Designing a Nanobody Against a Phage Head-Tail Connector Protein

The chemical problem at this site is a mixed surface: leucine, valine and aromatic side chains lie among aspartates, lysines and small hydroxyl groups, spread over helices and loops. A binder has to cover the greasy parts while accommodating their polar neighbors. The target is a bacterial phage gp6-like head-tail connector protein, and the binder is a nanobody. All structures and binding outcomes here are computed predictions, not measurements.

Target sequence: MWPTLSDCKAQCNIDDDNSFDDGVLVTYLFAAKNHIAVTLNRKIVDKTSDIINENDLALDTGAGDSLRLALLLIVGHWYLNRESTSTLTVKEVPMSFNALLQPYRVY

Starting nanobody: QVQLVESGGGLVQAGDSLRLSCAASGRTSDIAAVAWFRQAPGKEREFVAAIRWYGGNTYYADSVRGRFTISKDNAKNTVNLRMNSLKSEDTAIYYCAATGDFFLSWDGDPSDYDYWGQGTQVTVSS

Here is the predicted structure of the unmutated complex.
């Protein structure tokens, strides 16, 4: 399973009972999941039993830990830089994000 | 952990209305969606309705569409099921369930839900 909103709040040092940024964080959660899937050029499924195509990647494998952490890193990065004068670029994303995804990428 | 508590069940006559409530507590940031399921004696749990916790999109089983309305009270962390035009075949134990999966498809499978309430009985007499 992908990280929950609580996991994203923990990543961003936001208390669970503080709902002020919940809408923004949910938006980042969806965008982060899509960004990872596009970066890997693979469909990501929850379980190995859900794999239809050989390039599908299941979250219930060791890869899932790397993808969940990559999601949390990019959500945290976007949250920190949410001002209108900030832009998200590949060069500004933590280097660990790219390192986490590289082994699972299909070219 | 998420705790779910149903309330509002009871005995009503056919044609009546009833409102069920599901109060969520604990790590409610772990909730992406809430659904109502029901189970009649000797039958499997059946999907009734669902609502996304954020954004408020709703989904209904065909057997209840037009009669039941699911809604969320954000101030109380409560999901309500308003049941109008009740029929004897609506008699069941109604369960509130929650999932943390923001990317769940709405196929009505109970195994997709991680948190369950204890259930509340709804009985519709003719």
């Amino acid at each position: 399973m992908w990280p929950t909103l609580s996991d994203c709040k923990a990543q961003c040092n936001i208390d669970d009972d503080n709902s002020f940024d919940d809408g923004v964080l949910v938006t980042y959660l969806f965008a982060a999941k899509n960004h990872i899937a596009v970066t890997l050029n693979r469909k990501i499924v929850d379980k190995t039993s859900d794999i239809i195509n050989e390039n599908d990647l299941a979250l219930d494998t060791g890869a899932g830990d790397s993808l969940r952490l990559a999601l949390l890193l990019i959500v945290g990065h976007w949250y920190l830089n949410r001002e209108s004068t900030s832009t998200l670029t590949v060069k500004e994303v933590p280097m660990s994000f790219n390192a986490l995804l590289q082994p699972y990428r299909v070219y | 952990q998420v705790q779910l508590v149903e309330s509002g069940g009871g005995l009503v006559q056919a044609g009546d209305s009833l409102r069920l409530s599901c109060a969520a507590s604990g790590r409610t940031s772990d909730i992406a969606a809430v659904a109502w399921f029901r189970q009649a004696p000797g039958k499997e749990r059946e999907f009734v309705a669902a609502i996304r916790w954020y954004g408020g999109n709703t989904y209904y089983a065909d057997s209840v569409r037009g009669r039941f309305t699911i809604s969320k009270d954000n101030a109380k962390n409560t999901v309500n099921l308003r049941m109008n035009s009740l029929k004897s075949e609506d008699t069941a134990i109604y369960y509130c369930a929650a999932t943390g999966d923001f990317f769940l498809s709405w196929d009505g499978d109970p195994s997709d839900y991680d948190y369950w309430g204890q259930g509340t009985q709804v009985t519709v007499s003719s």

Residues are numbered sequentially along each chain, without an antibody numbering scheme. Mutations always belong to the nanobody, whose binding loops are CDR1, CDR2 and CDR3. Each variant is built on and compared with the incumbent, the best design so far.

Q: In CDR2, Y54 touches target L5, D22 and V26 and hydrogen-bonds to D22. In CDR3, D101 touches target M1 and sits near the like-charged D46. Do Y54→V and D101→N together improve predicted binding?

A: Yes, greatly, and this variant becomes the incumbent. V54 keeps contact with D22 and V26, while N101 stays against M1. Elsewhere, the binder's R27 loses its salt bridge to target D16, and its F102 leaves target V26. Neutral asparagine plausibly relieves repulsion from D46, but neither mutation can be credited separately.

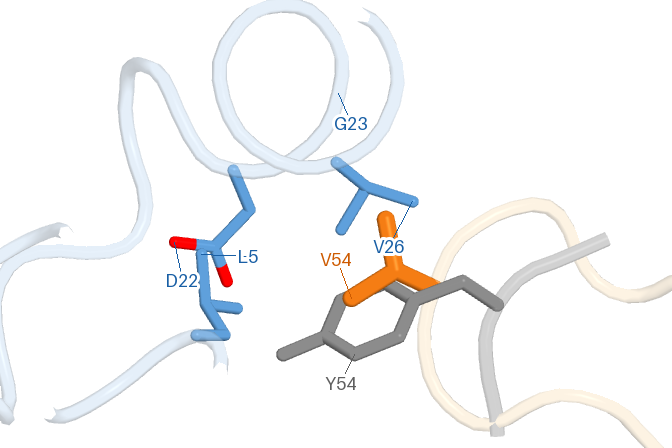
Y54→V, with the old side chain gray, the new one orange, and target L5, D22, G23 and V26 blue. In every panel, a dashed line is a polar contact in that particular model; the text follows the consensus of the predictions, so the two can differ.

Q: F102 in CDR3 rests against target T4, L5, L29 and F30. Does F102→Y undermine the incumbent's predicted binding?

A: Yes, severely. Tyrosine trades T4 for V26. In CDR1, R27 gains a hydrogen bond to target S6, but S29 loses its contact with target L5 and its hydrogen bonds to K9 and the D16 backbone. The hydroxyl may suit this greasy patch poorly, shifting the whole binder.

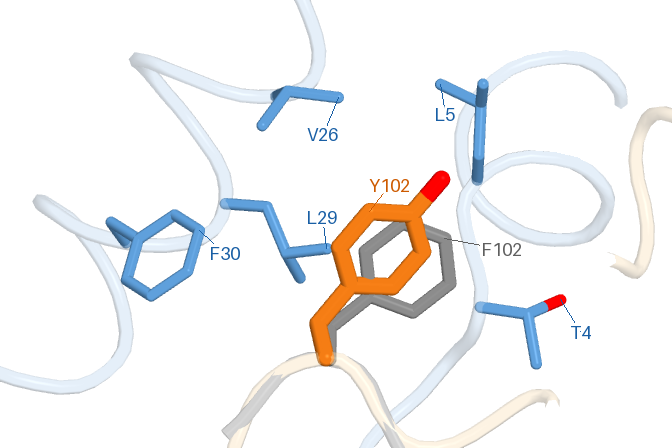
F102→Y beside target T4, L5, V26, L29 and F30.

Q: R27 in CDR1 only grazes target S6, D7 and D16, while F103 in CDR3 lies against target W2, L29, F30 and K33. What happens to predicted binding with R27→G and F103→D?

A: It falls sharply, and no reliable binding arrangement emerges. Putting a carboxylate among hydrophobic residues is probably costly, though the loss of arginine could also contribute.

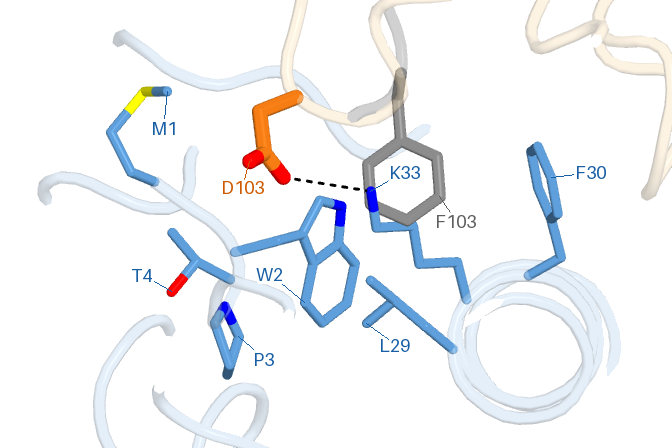
F103→D with nearby target residues, including W2, L29, F30 and K33.

Q: Is F102→S, which removes the ring touching target T4, L5, L29 and F30, a predicted improvement?

A: No, it is a large regression, with the binder's placement left uncertain. Serine is probably too small and polar to cover the two leucines and the phenylalanine.

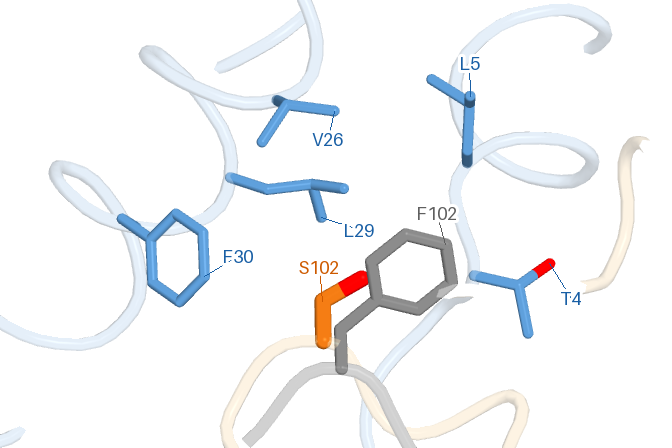
F102→S among target T4, L5, V26, L29 and F30.

Q: In CDR1, S29 touches target L5, S6 and K9, hydrogen-bonding to K9 and to the backbones of S6 and D16. Its neighbor D30 hydrogen-bonds to target T4 and S6. Do S29→V and D30→G undermine the modeled binding?

A: Yes, heavily, and no dependable complex results. Both side chains lose their ability to hydrogen-bond, which likely loosens the loop's grip, but their shares cannot be separated.

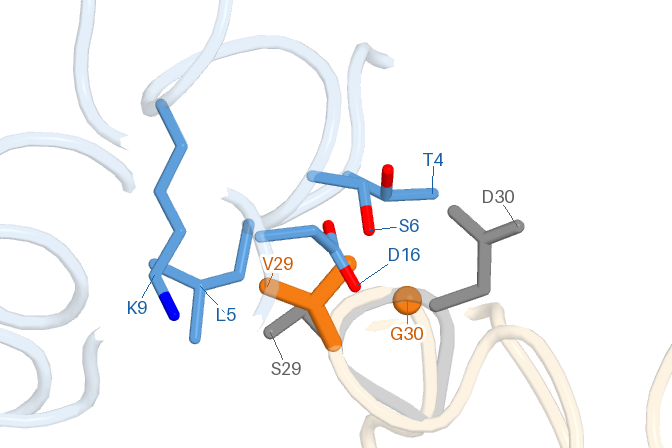
S29→V and D30→G laid onto the earlier design's pose, with target T4, L5, S6, K9 and D16.

Q: Suppose S29→D alone replaces the serine that bonds to target S6, K9 and D16. What is binding expected to do?

A: It is expected to drop steeply, and the binder cannot be placed with confidence. Aspartate might pair with K9, but it is larger, cannot donate a hydrogen bond as a hydroxyl does, and brings negative charge toward D16.

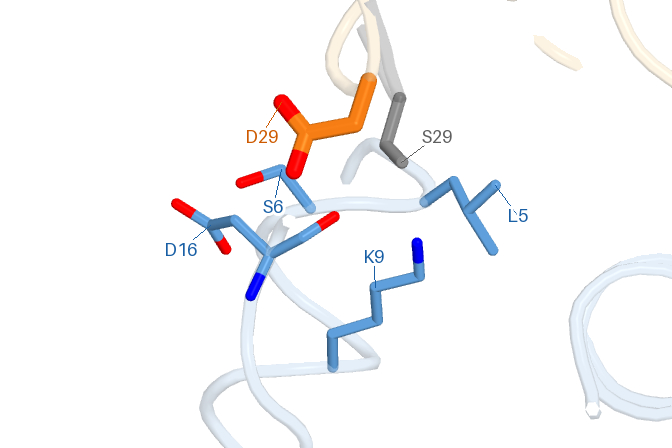
S29→D near target L5, S6, K9 and D16.

Q: V54 in CDR2 contacts target D22 and V26. Does V54→I improve predicted binding?

A: No, it is far worse, leaving no trustworthy model of the interface. The contacts do not explain why one extra carbon costs so much. Size alone is an unlikely answer, since the starting design accommodates tyrosine here.

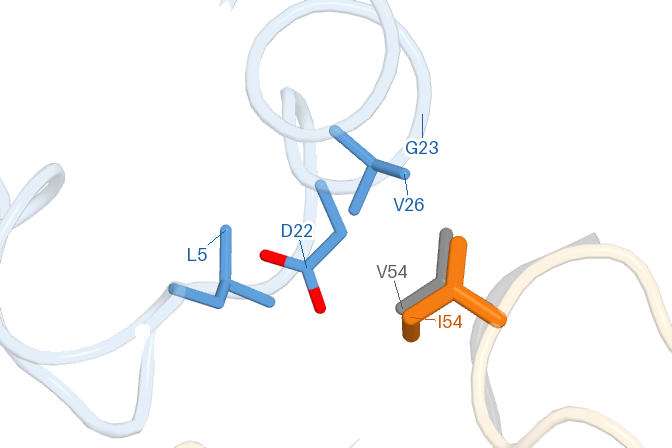
V54→I next to target L5, D22, G23 and V26.

Q: D30 hydrogen-bonds to target T4 and S6. Does D30→I undermine what the incumbent does well in the predictions?

A: Yes, badly, and no convincing docked position appears. Isoleucine offers only hydrocarbon to these hydroxyl-bearing residues, so it probably leaves them without a suitable partner.

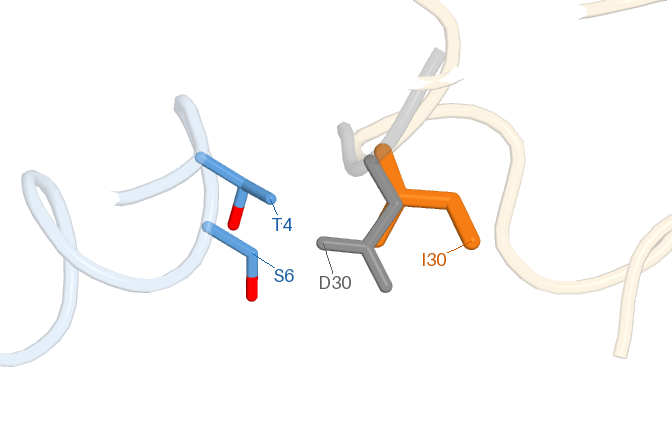
D30→I beside target T4 and S6.

Q: F103 nestles against target W2, L29, F30 and K33. What happens to computed binding with F103→W?

A: It decreases greatly, and the binder's orientation becomes uncertain. Tryptophan is still aromatic, so the likely trouble is its wider ring system or its polar NH in a spot that suits phenylalanine.

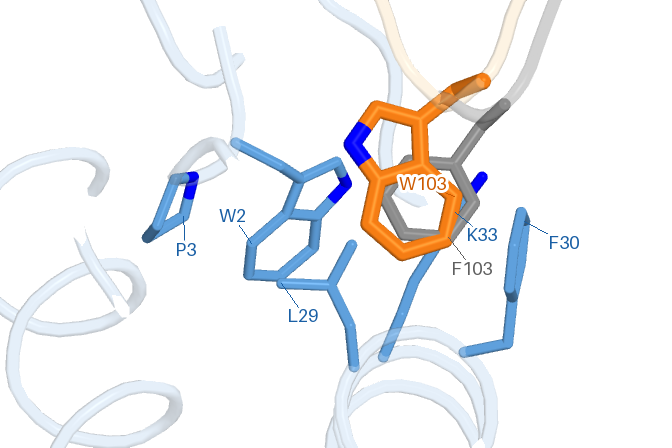
F103→W with target W2, P3, L29, F30 and K33.

Q: S29→A removes the hydroxyl near target K9 and D16, and F103→W enlarges the ring against target W2, L29, F30 and K33. Is the pair a predicted improvement?

A: No, it is a major regression without a reliable structure. F103→W does as much by itself, so we learn only that alanine does not rescue it.

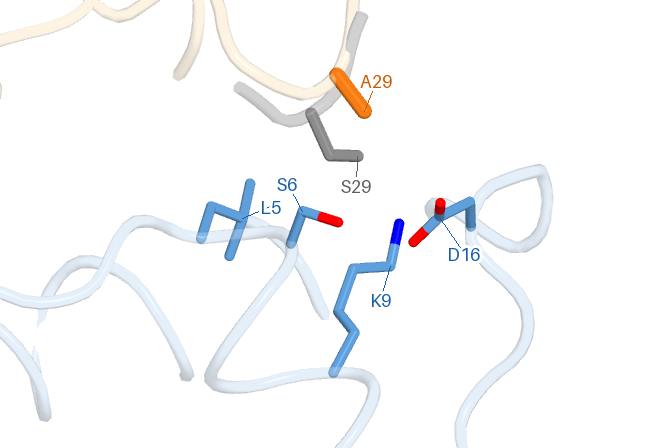
S29→A near target L5, S6, K9 and D16.

Q: Does F102→W, a bigger ring in place of the one contacting target T4, L5, L29 and F30, undermine predicted binding?

A: Yes, clearly, though less than tyrosine or serine does. Like tyrosine, W102 reaches V26 and leaves T4. The binder's S29 again loses L5, K9 and the D16 backbone, although it and R27 form new bonds to target D16. The larger ring may cover the patch at the price of displacing CDR1.

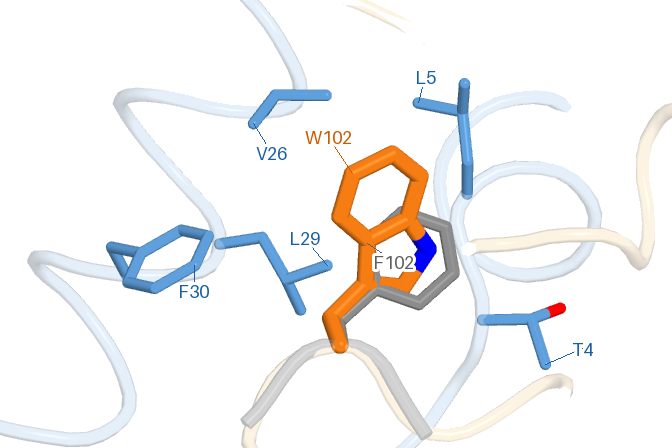
F102→W among target T4, L5, V26, L29 and F30.

Q: S105 in CDR3 has no lasting contact with the target. What happens to predicted binding with S105→D?

A: It increases, and D105 is carried forward in the new incumbent. Aspartate makes no stable target contact either, and the only gain is that the binder's D30 now rests against target T4. An effect on loop shape is possible, but the contacts do not explain the result.

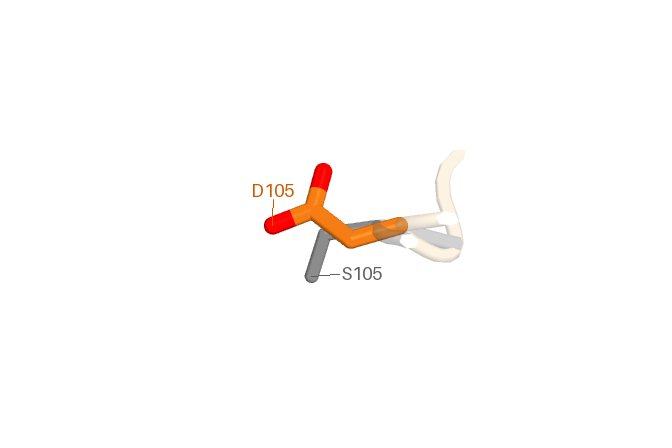
S105→D, with no target residue close enough to be drawn.

Q: Does F103→Y, adding a hydroxyl to the ring that meets target W2, L29, F30 and K33, improve modeled binding?

A: No, it is much worse, and the complex cannot be modeled confidently. The ring's tip may have no room for a hydroxyl, or no partner to replace the water it must shed.

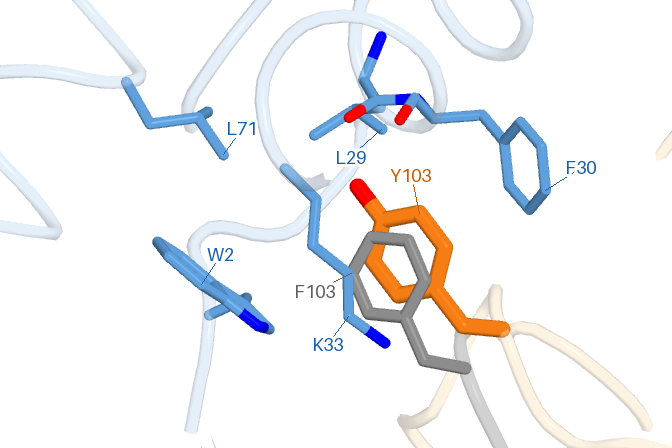
F103→Y with target W2, L29, F30, K33 and L71.

Q: G100 in CDR3 just brushes target T4. Does G100→R undermine the incumbent's predicted binding?

A: No, it builds on it, and this variant takes over as incumbent. R100 lies against target M1. In CDR1, R27 gains a hydrogen bond to target S6 as D30 gives up its own bonds there. Arginine's long side chain probably covers surface that glycine cannot reach; it shows no salt bridge.

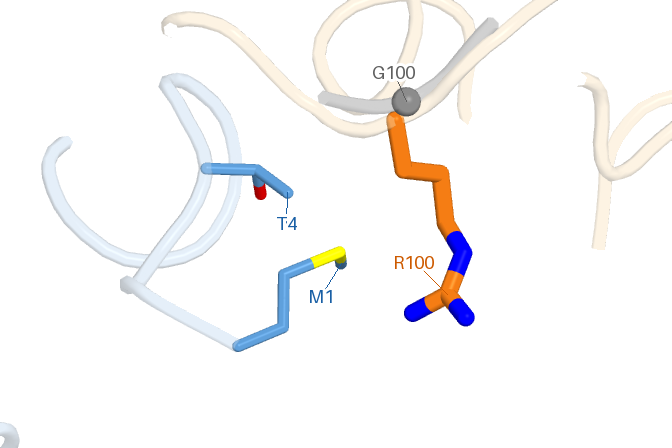
G100→R beside target M1 and T4.

Q: V54 touches target D22 and V26, and F103 touches target W2, L29, F30 and K33. What happens to expected binding with V54→R and F103→E?

A: It falls a long way, with no credible binding geometry. Arginine might seem a match for D22, and glutamate for K33, but both put charge where hydrophobic contact used to be. Either or both could be responsible.

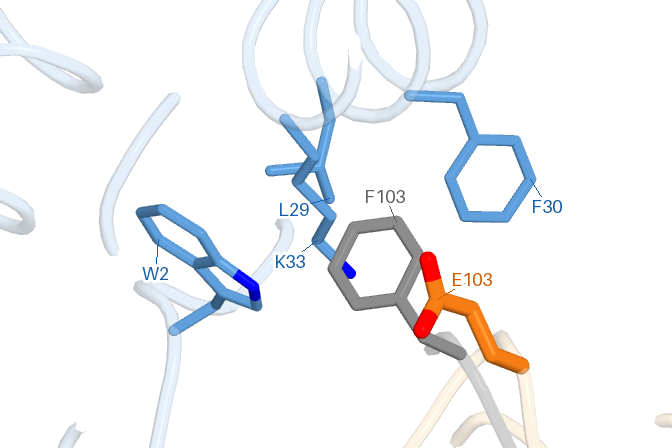
F103→E near target W2, L29, F30 and K33.

Q: With R100 and D105 in place, F102 contacts target T4, L5 and L29. Is F102→Y a predicted improvement in this setting?

A: No, it is again a large regression. Tyrosine adds V26 and F30 but leaves T4. In CDR1, R27 abandons target S6 and D7, and T28 loses its backbone bond to target D16, while R27 and S29 form new bonds to D16. Touching more residues apparently does not make up for a poorer fit.

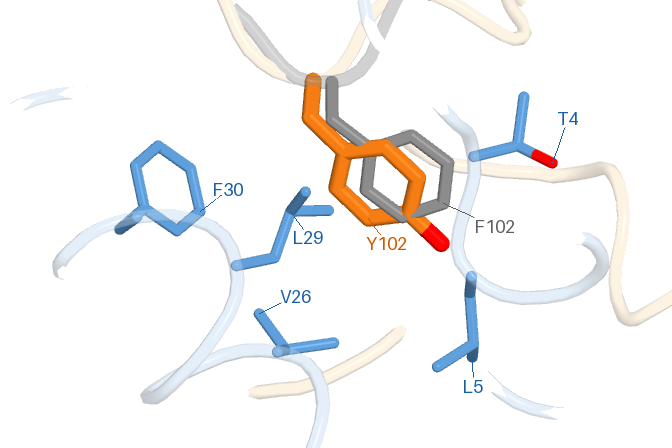
F102→Y with target T4, L5, V26, L29 and F30.

Q: Does F102→L, an aliphatic replacement for the ring against target T4, L5 and L29, undermine computed binding?

A: Yes, plainly, though less than tyrosine does. Leucine keeps only L29, and CDR1 exchanges the same contacts as in the previous variant. Leucine is suitably greasy but seems to lack the ring's reach.

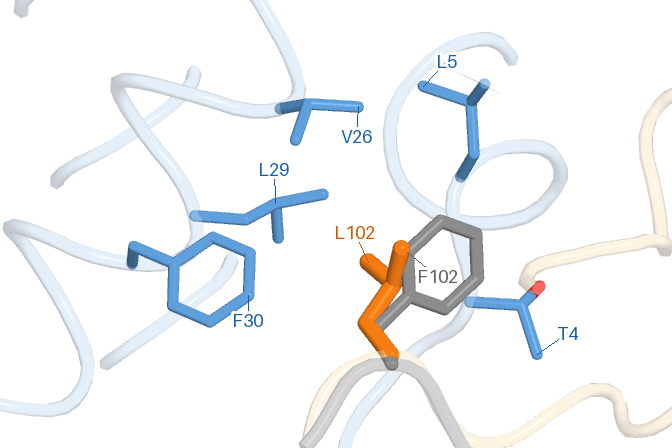
F102→L among target T4, L5, V26, L29 and F30.

Q: D30 now hydrogen-bonds to target T4 and sits near the like-charged D7. What happens to predicted binding with D30→S?

A: It decreases sharply. S30 touches T4 without the hydrogen bond. The binder's S29 gains a bond to target D16, but R27 loses S6 and D7, and T28 loses D16. Aspartate's hold on T4 may steady the loop enough to outweigh any repulsion.

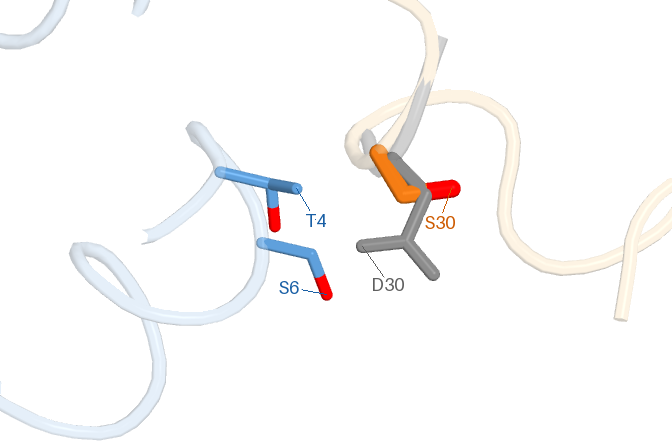
D30→S beside target T4 and S6.

The best design overall carries Y54→V, G100→R, D101→N and S105→D. It is predicted to bind far better than the starting nanobody, and its interface is modeled with confidence.

Final nanobody: QVQLVESGGGLVQAGDSLRLSCAASGRTSDIAAVAWFRQAPGKEREFVAAIRWVGGNTYYADSVRGRFTISKDNAKNTVNLRMNSLKSEDTAIYYCAATRNFFLDWDGDPSDYDYWGQGTQVTVSS

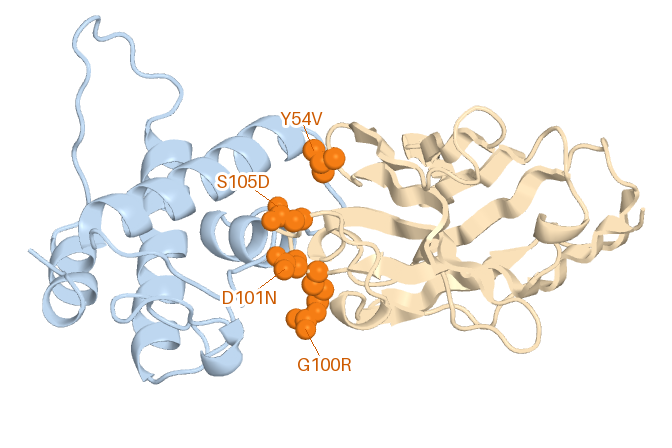
The final complex, with the target pale blue, the binder pale orange, and side chains that differ from the start as orange spheres.

The predictions favor two phenylalanines at the heart of CDR3: F102 against target T4, L5 and L29, and F103 against target W2, L29, F30 and K33. Every replacement tried fares worse, including other aromatics. Beside them, the favored design has a long R100 over target M1 and a neutral N101 hydrogen-bonding to target D46. It also has a compact V54, which arrived together with N101, against target D22 and V26. D105 helps without steady contact.

In CDR1, the predictions favor polar residues: a small hydroxyl at 29 among target S6, K9 and D16, and aspartate at 30 bonding to target T4. In the final model, R27 pairs with target D7, and the T28 backbone bonds to target D16. The predictions argue against resizing either phenylalanine or making it polar, putting isoleucine at 54 or 30, placing an acid at 29, and removing D30 simply because another acid lies nearby.